The starting design is a small protein with three helices and an acidic N-terminal loop, modelled against a largely hydrophobic face of a DUF2867 domain-containing protein from Leeia.

Target: MDRLYPERFPTEATLPARLLQQARYTDAWRLPLQQPALSPPALFLAVFGHRPGWLKGLFQLRNLLVRPFGLATSSRQQLDAQPDPAHCKVGDTLLGWTLYHLSEHELVIGRDNPHLDFRVVIRKQTSPTGTDALFATLCAPHNTAGRAYLRAILPFHRPGFRWLLARAVRAGRL

Starting design: DDDFDFDDFDLSKFSPSDLRRLLRAMESGDPREMIEAMAYFRENYDGPEVRFVYLAFWEAMFFQ

Co-folded model of the target and the binder:
């Protein structure tokens, strides 16, 4: 049975040093892959590309309630970008996140926004016991509002990240 | 050790006005409005509902 093992954030990851220095939150989990051939972009989509149905319903409800104050915002353009994981390259967008680094064994993806920068790192490692994936996250706030938000959401962020990984494992997607 | 399960939530547990409050805070993109909404739901709901609000704000911050 696949299990999640806590790890240190991979300081060897392909990230700007300033993000490592500015980070106020990091977390990392290692898990054995039952599908060791999945590429890092495919691993990303397996974890983050399966939004719960009630959340989809909440956003659909928003679209019904936000009548024509301007347009139906956005949602179409954010959802259209489902590139084939076999053809991803640096600069592409997956689920609204920018791909900053991609190799056979590593993906770095995330977003910079006005209040904080975040990254997810996926690294594949092969050992005598099989192939493992490391899923790591980093949040680097850069203003007071971003720090306040991170402090407020932080009790959820660790369990939520772990839950997404465990969910993908239970569904057999990893 | 992970009793969080976010797949099944019944949105009808929120009143229409509370749903509007949640959606407005999510759309704002404003950390302060999200923090205020989190406090509102924490004060007004005793069950696990606040965890789903946190996931919605997590989604709004990172996937929107």
């Amino acid at each position: 049975m696949d299990r999640l093992y806590p790890e240190r954030f991979p300081t060897e990851a392909t990230l700007p040093a300033r993000l490592l220095q500015q980070a106020r939150y990091t977390d990392a989990w290692r898990l054995p892959l039952q599908q060791p051939a999945l590429s890092p972009p495919a691993l990303f989509l397996a974890v983050f590309g399966h939004r719960p149905g009630w959340l989809k319903g909440l956003f659909q409800l928003r679209n019904l309630l936000v009548r024509p104050f301007g347009l139906a915002t956005s949602s179409r353009q954010q959802l259209d970008a489902q590139p084939d994981p076999a053809h991803c390259k640096v600069g592409d967008t997956l689920l609204g996140w920018t791909l900053y680094h991609l190799s056979e064994h590593e993906l770095v993806i995330g977003r910079d926004n006005p209040h904080l920068d975040f990254r997810v790192v996926i690294r594949k490692q092969t050992s005598p016991t099989g192939t493992d994936a490391l899923f790591a996250t980093l949040c680097a706030p850069h203003n007071t509002a971003g720090r306040a938000y991170l402090r407020a959401i932080l009790p959820f962020h660790r369990p939520g990240f772990r839950w997404l990984l465990a969910r993908a494992v239970r569904a057999g997607r990893l | 050790d992970d009793d969080f399960d976010f797949d099944d939530f019944d949105l009808s547990k929120f009143s229409p006005s509370d749903l509007r409050r949640l959606l407005r805070a999510m759309e704002s993109g404003d950390p302060r409005e999200m923090i205020e909404a989190m406090a509102y739901f924490r004060e007004n709901y005793d069950g696990p509902e606040v965890r789903f609000v946190y996931l919605a704000f997590w989604e709004a911050m990172f996937f929107q």

The loop lies across the target's W54, P159 and W163. Helix 1 runs along the target's L58 and R62, helix 2 covers its Y149, and the aromatic end of helix 3 reaches its F48, W97 and F118. All structures and effects on binding here come from a prediction model, not from measurement. Edits always refer to the binder and are made on the incumbent, the best design so far.

The first design, M34R with E59L, ranks about level with the start. R34 keeps the contact with the target's Y149 and adds a hydrogen bond. L59 gives up a salt bridge to the target's R51 and touches the target's W54 instead. Either the changes offset each other or neither matters much.

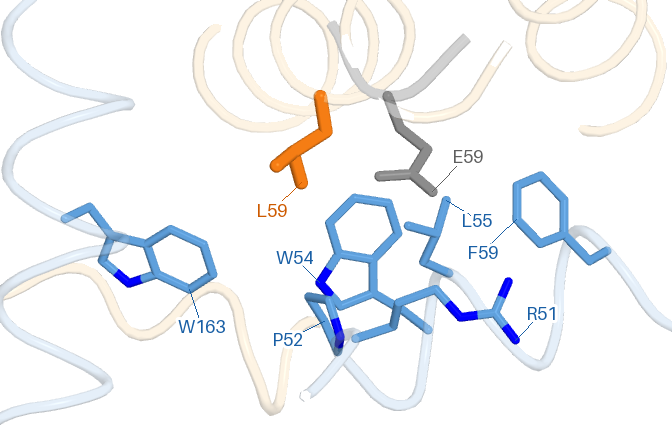
E59L near the target's R51, W54, L55 and F59, with the old side chain gray, the new one orange and target residues blue. Dashes in these pictures mark polar contacts in a single prediction; the text follows the consensus of the predictions, so the two can differ.

M26I with E49F ranks lower, and the model cannot place the binder with confidence. M26 lies against the target's L58 and F59 in the incumbent, which a shorter, branched isoleucine may do less well. E49 has no steady target contact, so any effect of that edit may be indirect.

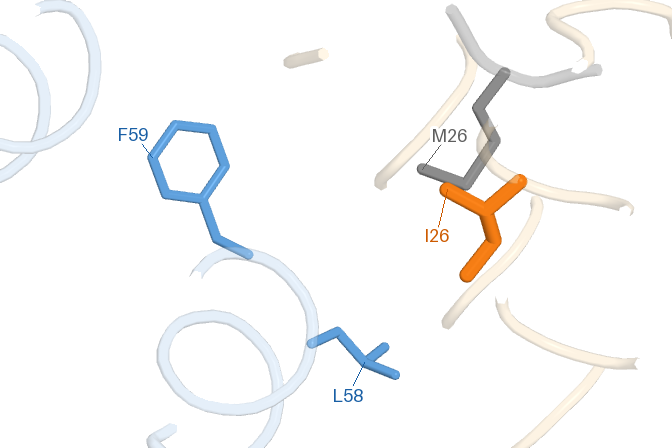
M26I beside the target's L58 and F59.

P31L, L55Y and F57L together leave the ranking essentially unchanged. The pose shifts, and Y55 spreads from the target's W54 to its P52, L55, W163 and L164. Meanwhile, L57 lacks the old backbone hydrogen bond to the target's Y149, and several other contacts with that tyrosine disappear. The interface seems rearranged more than improved.

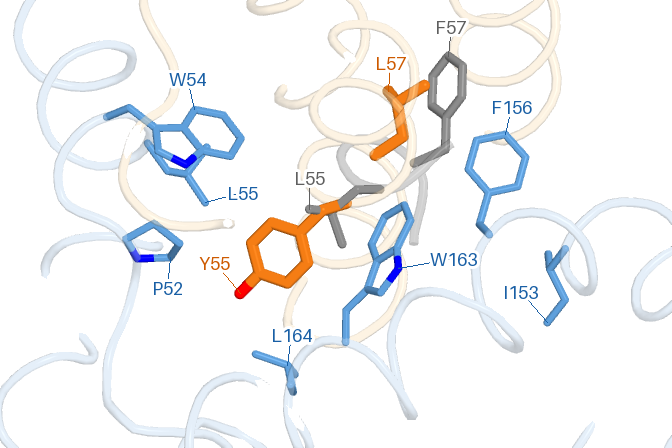
L55Y and F57L among the target's W54, F156, W163 and L164.

E27W plus F63W comes out behind, with no reliable placement. The first edit removes a salt bridge to the target's R62. The second enlarges a ring already nestled among the target's F48, L95 and W97. Lost charge pairing and crowding are both plausible causes.

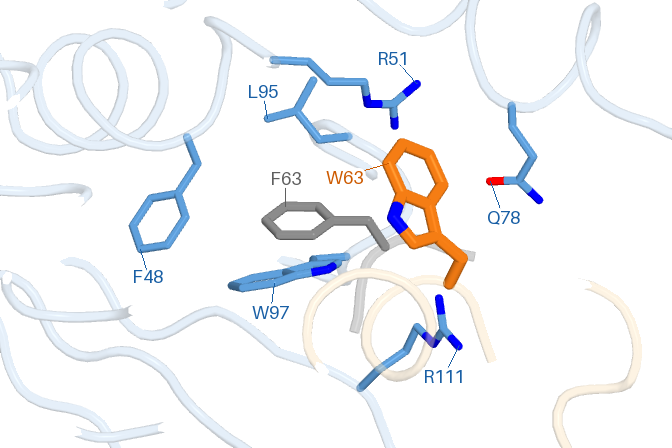
F63W laid onto the earlier pose, near the target's F48, L95 and W97.

The combination of D1T, P31D and M61R ranks worse and also yields no dependable pose. D1 has no steady contact to lose, but P31 and M61 both touch the target's Y149. Putting two charges around that ring may be costly.

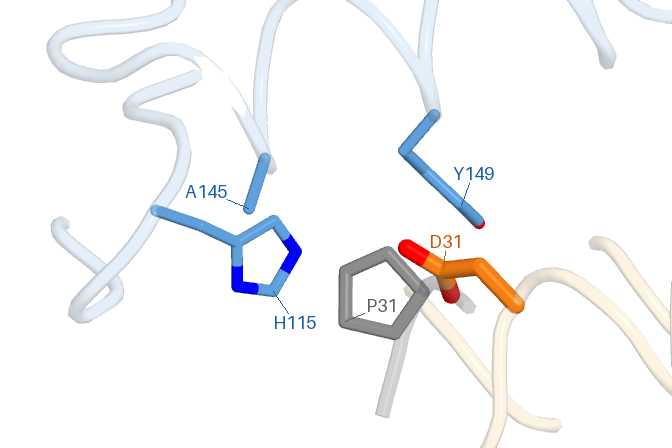
P31D by the target's H115, A145 and Y149.

With L11V, L55F and M61I, the prediction hardly moves. V11 no longer reaches the target's L58, and F55 trades the target's W54 for its W163. I61 stays against the target's Y149 and adds a backbone hydrogen bond to its N113. These hydrophobic swaps appear tolerable as a set.

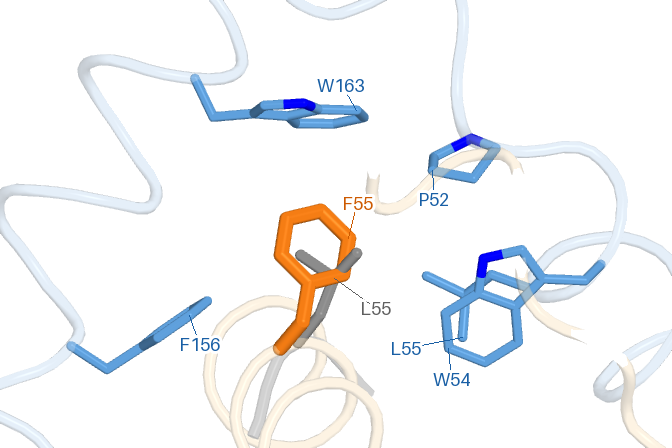
L55F near the target's W54, F156 and W163.

L55M with E59A ranks far higher and becomes the incumbent. M55 keeps the target's W54 and also reaches its F156. A59 loses the salt bridge to the target's R51 and touches only the target's L55. The pose shifts, with the binder's D7 exchanging its salt bridge to the target's R167 for a hydrogen bond to the backbone of the target's W54.

A flexible methionine and a small alanine may let helix 3 settle more comfortably into this greasy surface. Removing the glutamate is probably not the whole story, since the design containing E59L gains nothing, but neither edit is tested alone.

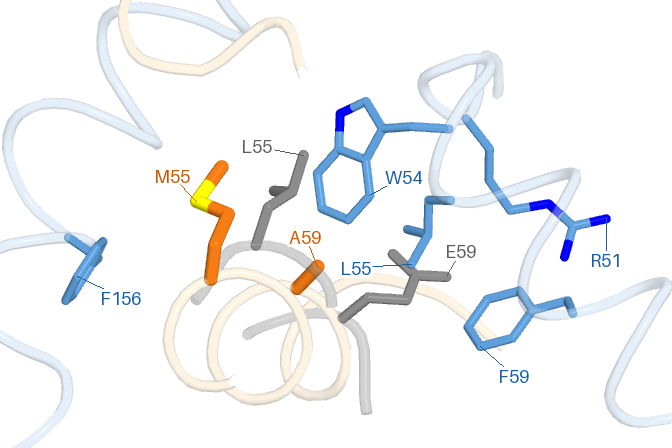
L55M and E59A with the target's R51, W54, L55 and F156.

F62V and F63I are computed to be strongly unfavorable. In the new incumbent, F62 touches the target's F48, W97 and H157, while F63 lies among its F48, R51, P52, L55 and L164. V62 loses the histidine contact, and I63 loses the phenylalanine and one leucine. Both replacements are hydrophobic, which suggests that size and shape matter here too.

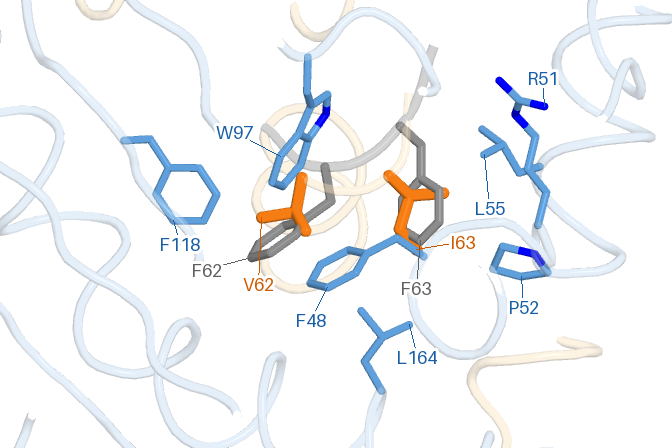
F62V and F63I among the target's F48, P52, L55, W97 and L164.

A design with F6I, L23W and A59Y falls far behind. I6 leaves the target's W54 for its W163, W23 leaves the target's L58 for its V66, and Y59 meets its W54 and L55. The pose shifts, and the binder's F4 loses the target's P159 and W163. The two bulkier side chains may push the binder out of its seat.

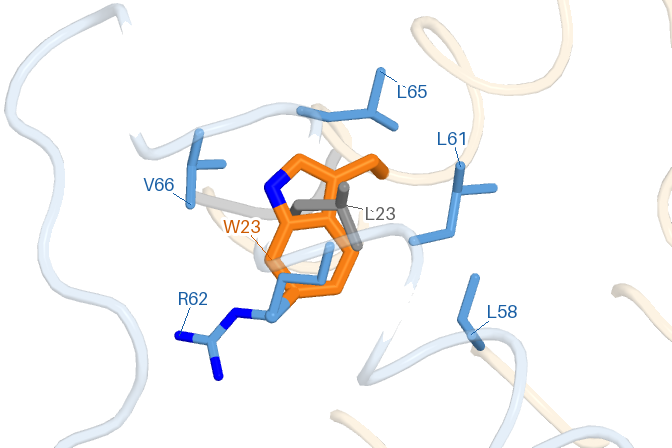
L23W along the target's L58, R62 and V66.

A56T with Q64N ranks about the same as the incumbent. T56 makes fuller contact with the target's L58, which the alanine only grazes, and N64 forms a backbone hydrogen bond to the target's R111. These additions bring no clear predicted benefit, so the incumbent stays.

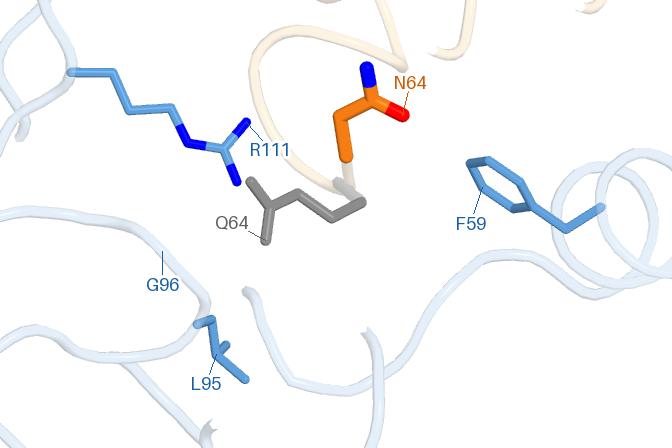
Q64N near the target's F59, L95, G96 and R111.

The pair M26L and M61F ranks lower. L26 keeps the target's L58 but loses its F59, consistent with methionine's reach being useful. F61 retains the backbone hydrogen bond to the target's R111 and the contact with its F118, but swaps its Y149 for its L116. Either edit could be responsible.

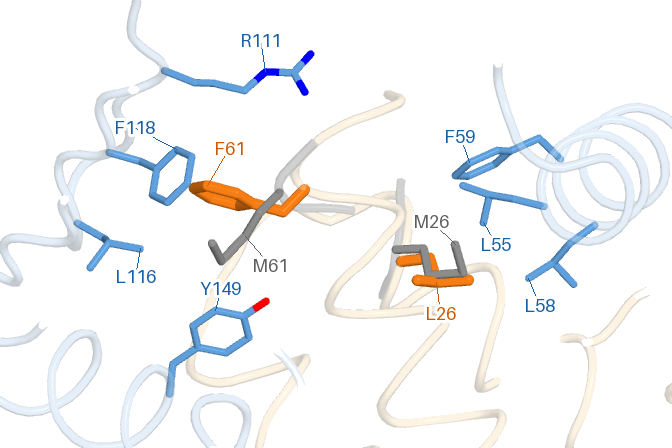
M26L and M61F with the target's L58, F59, L116, F118 and Y149.

L11M, A59N and Q64L come out far behind, and the model finds no convincing arrangement. A59N puts a polar amide where alanine meets the target's L55, a likely mismatch. However, the binder's contact from L11 to the target's L58 and its lightly engaged last residue are altered as well.

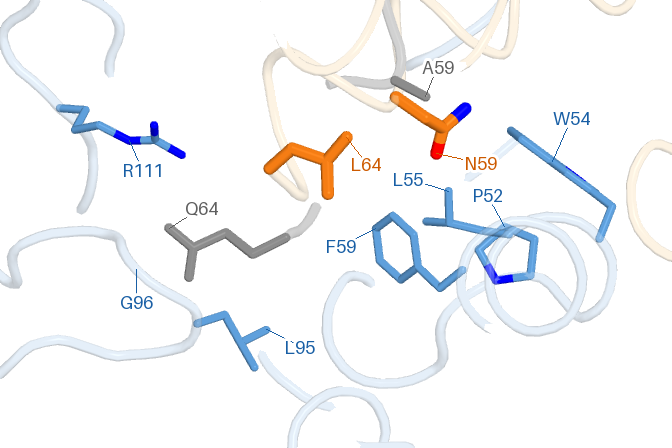
A59N and Q64L near the target's W54, L55, F59 and R111.

Combining D1V, D7W and F63R ranks much worse, again without a trustworthy pose. In the incumbent, D1 makes a backbone hydrogen bond to the target's W163, and D7 bonds to the backbone of its W54. Tryptophan cannot accept a hydrogen bond as aspartate does, and R63 would bring positive charge into a mostly nonpolar site beside the target's R51. Both could hurt.

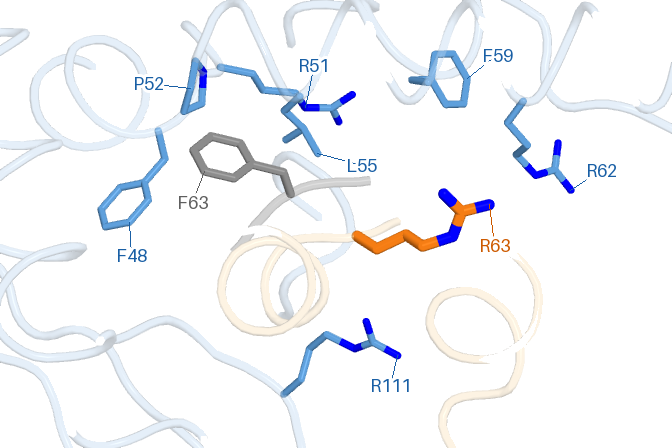
F63R near the target's F48, R51, P52 and L55.

L23K, P31E and M38L are computed to be very unfavorable. K23 keeps the target's L58 but loses its R62, perhaps through like-charge repulsion. E31 still touches the target's H115 and Y149, now with a charged side chain. L38 loses the target's Y149 and only brushes its A152. Several contacts from the N-terminal loop also vanish.

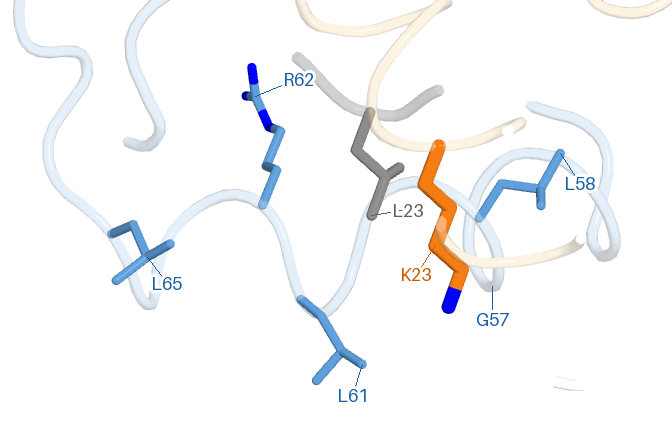
L23K beside the target's L58, L61 and R62.

For D1E, F52R and F62K, the ranking drops sharply and the placement is uncertain. F52 covers the target's W54 and L58 in the incumbent, and F62 sits among aromatic rings. Replacing both with charged residues probably costs much of that nonpolar fit, whereas D1E is chemically mild.

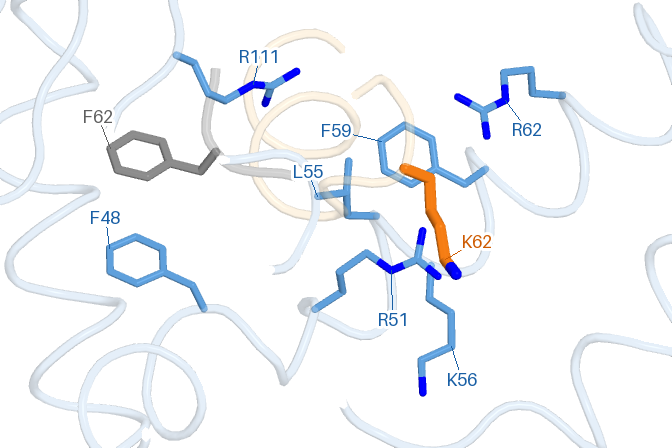
F62K laid onto the earlier pose, near the target's F48, R51 and F59.

L11V, A56T and M61P come out ahead, and this design takes over as the incumbent. V11 only skims the target's L58, while T56 rests against it. P61 keeps the backbone hydrogen bond to the target's R111 but gives up methionine's contacts with its F118 and Y149. Helix 1 gains contacts with the target's R62, L65 and V66.

L11V and A56T each appear in earlier designs that rank level, which makes the proline an interesting candidate. It may shape the end of helix 3 helpfully, but the contacts do not establish that, and the edits could act jointly.

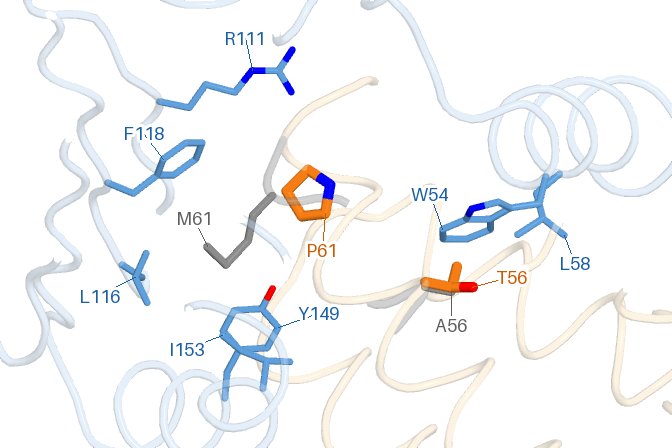
M61P and A56T with the target's L58, R111, F118 and Y149.

F6P with P61M ranks far lower, leaving no pose to rely on. One edit removes the ring that lies on the target's W54 and constrains the loop. The other restores a methionine that earlier incumbents accommodate. That casts suspicion on F6P, though the reversal may contribute.

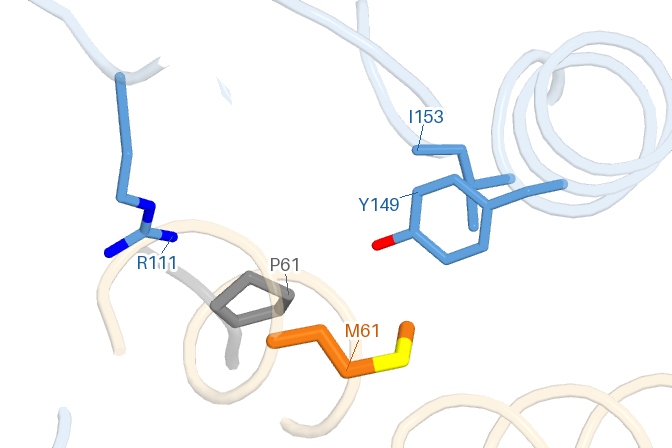
P61M near the target's R111, Y149 and I153.

F6P, P31I and F62L together also rank much worse. In a shifted pose, P6 still touches the target's W54, but the binder's D1 and F4 lose contacts with the target's P159, G160 and W163. I31 adds the target's A145. L62 stays by the target's W97 but loses its F48 and F118 and the backbone hydrogen bond. Weaker anchoring at both ends of the binder is a reasonable explanation.

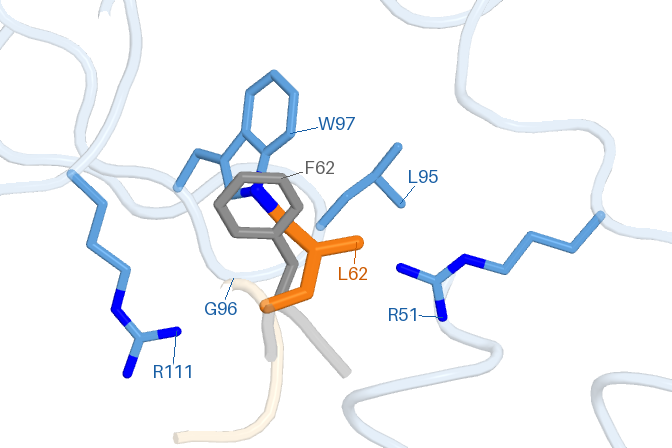
F62L, with the old binder laid onto the new pose, near the target's L95, G96 and W97.

The best design overall carries L11V, L55M, A56T, E59A and M61P. It ranks far better than the start, and its predicted interface is confident.

Final design: DDDFDFDDFDVSKFSPSDLRRLLRAMESGDPREMIEAMAYFRENYDGPEVRFVYMTFWAAPFFQ

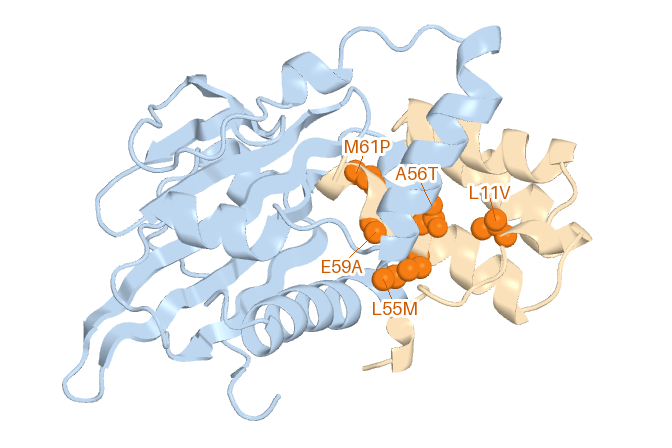
The final complex, with the target pale blue, the binder pale orange and side chains that differ from the start as orange spheres.

For this target, the predictions favor broad hydrophobic coverage with well-matched side chains, bearing in mind that every edit is judged in combination. The binder's F62 and F63 fill the region around the target's F48 and W97, and its W58 lies along the target's F156, H157 and L164. Its F6, F52 and M55 surround the target's W54. Its L23 and M26 cover the target's L58 and R62, while its P31, M34 and I35 cover the target's Y149.

On the binder, the favored pattern is phenylalanine at 6, 62 and 63, methionine at 26 and 55, alanine at 59 and, in the final combination, proline at 61. Polar support comes from D7 and from backbone hydrogen bonds to the target's W97 and R111, whereas the starting salt bridges from D7 and E59 appear dispensable. The predictions argue against replacing the key phenylalanines, adding bulk at 23 and 59 together, or introducing charge at 23, 31, 52 or 61 to 63. Extra contacts alone do not guarantee a higher rank.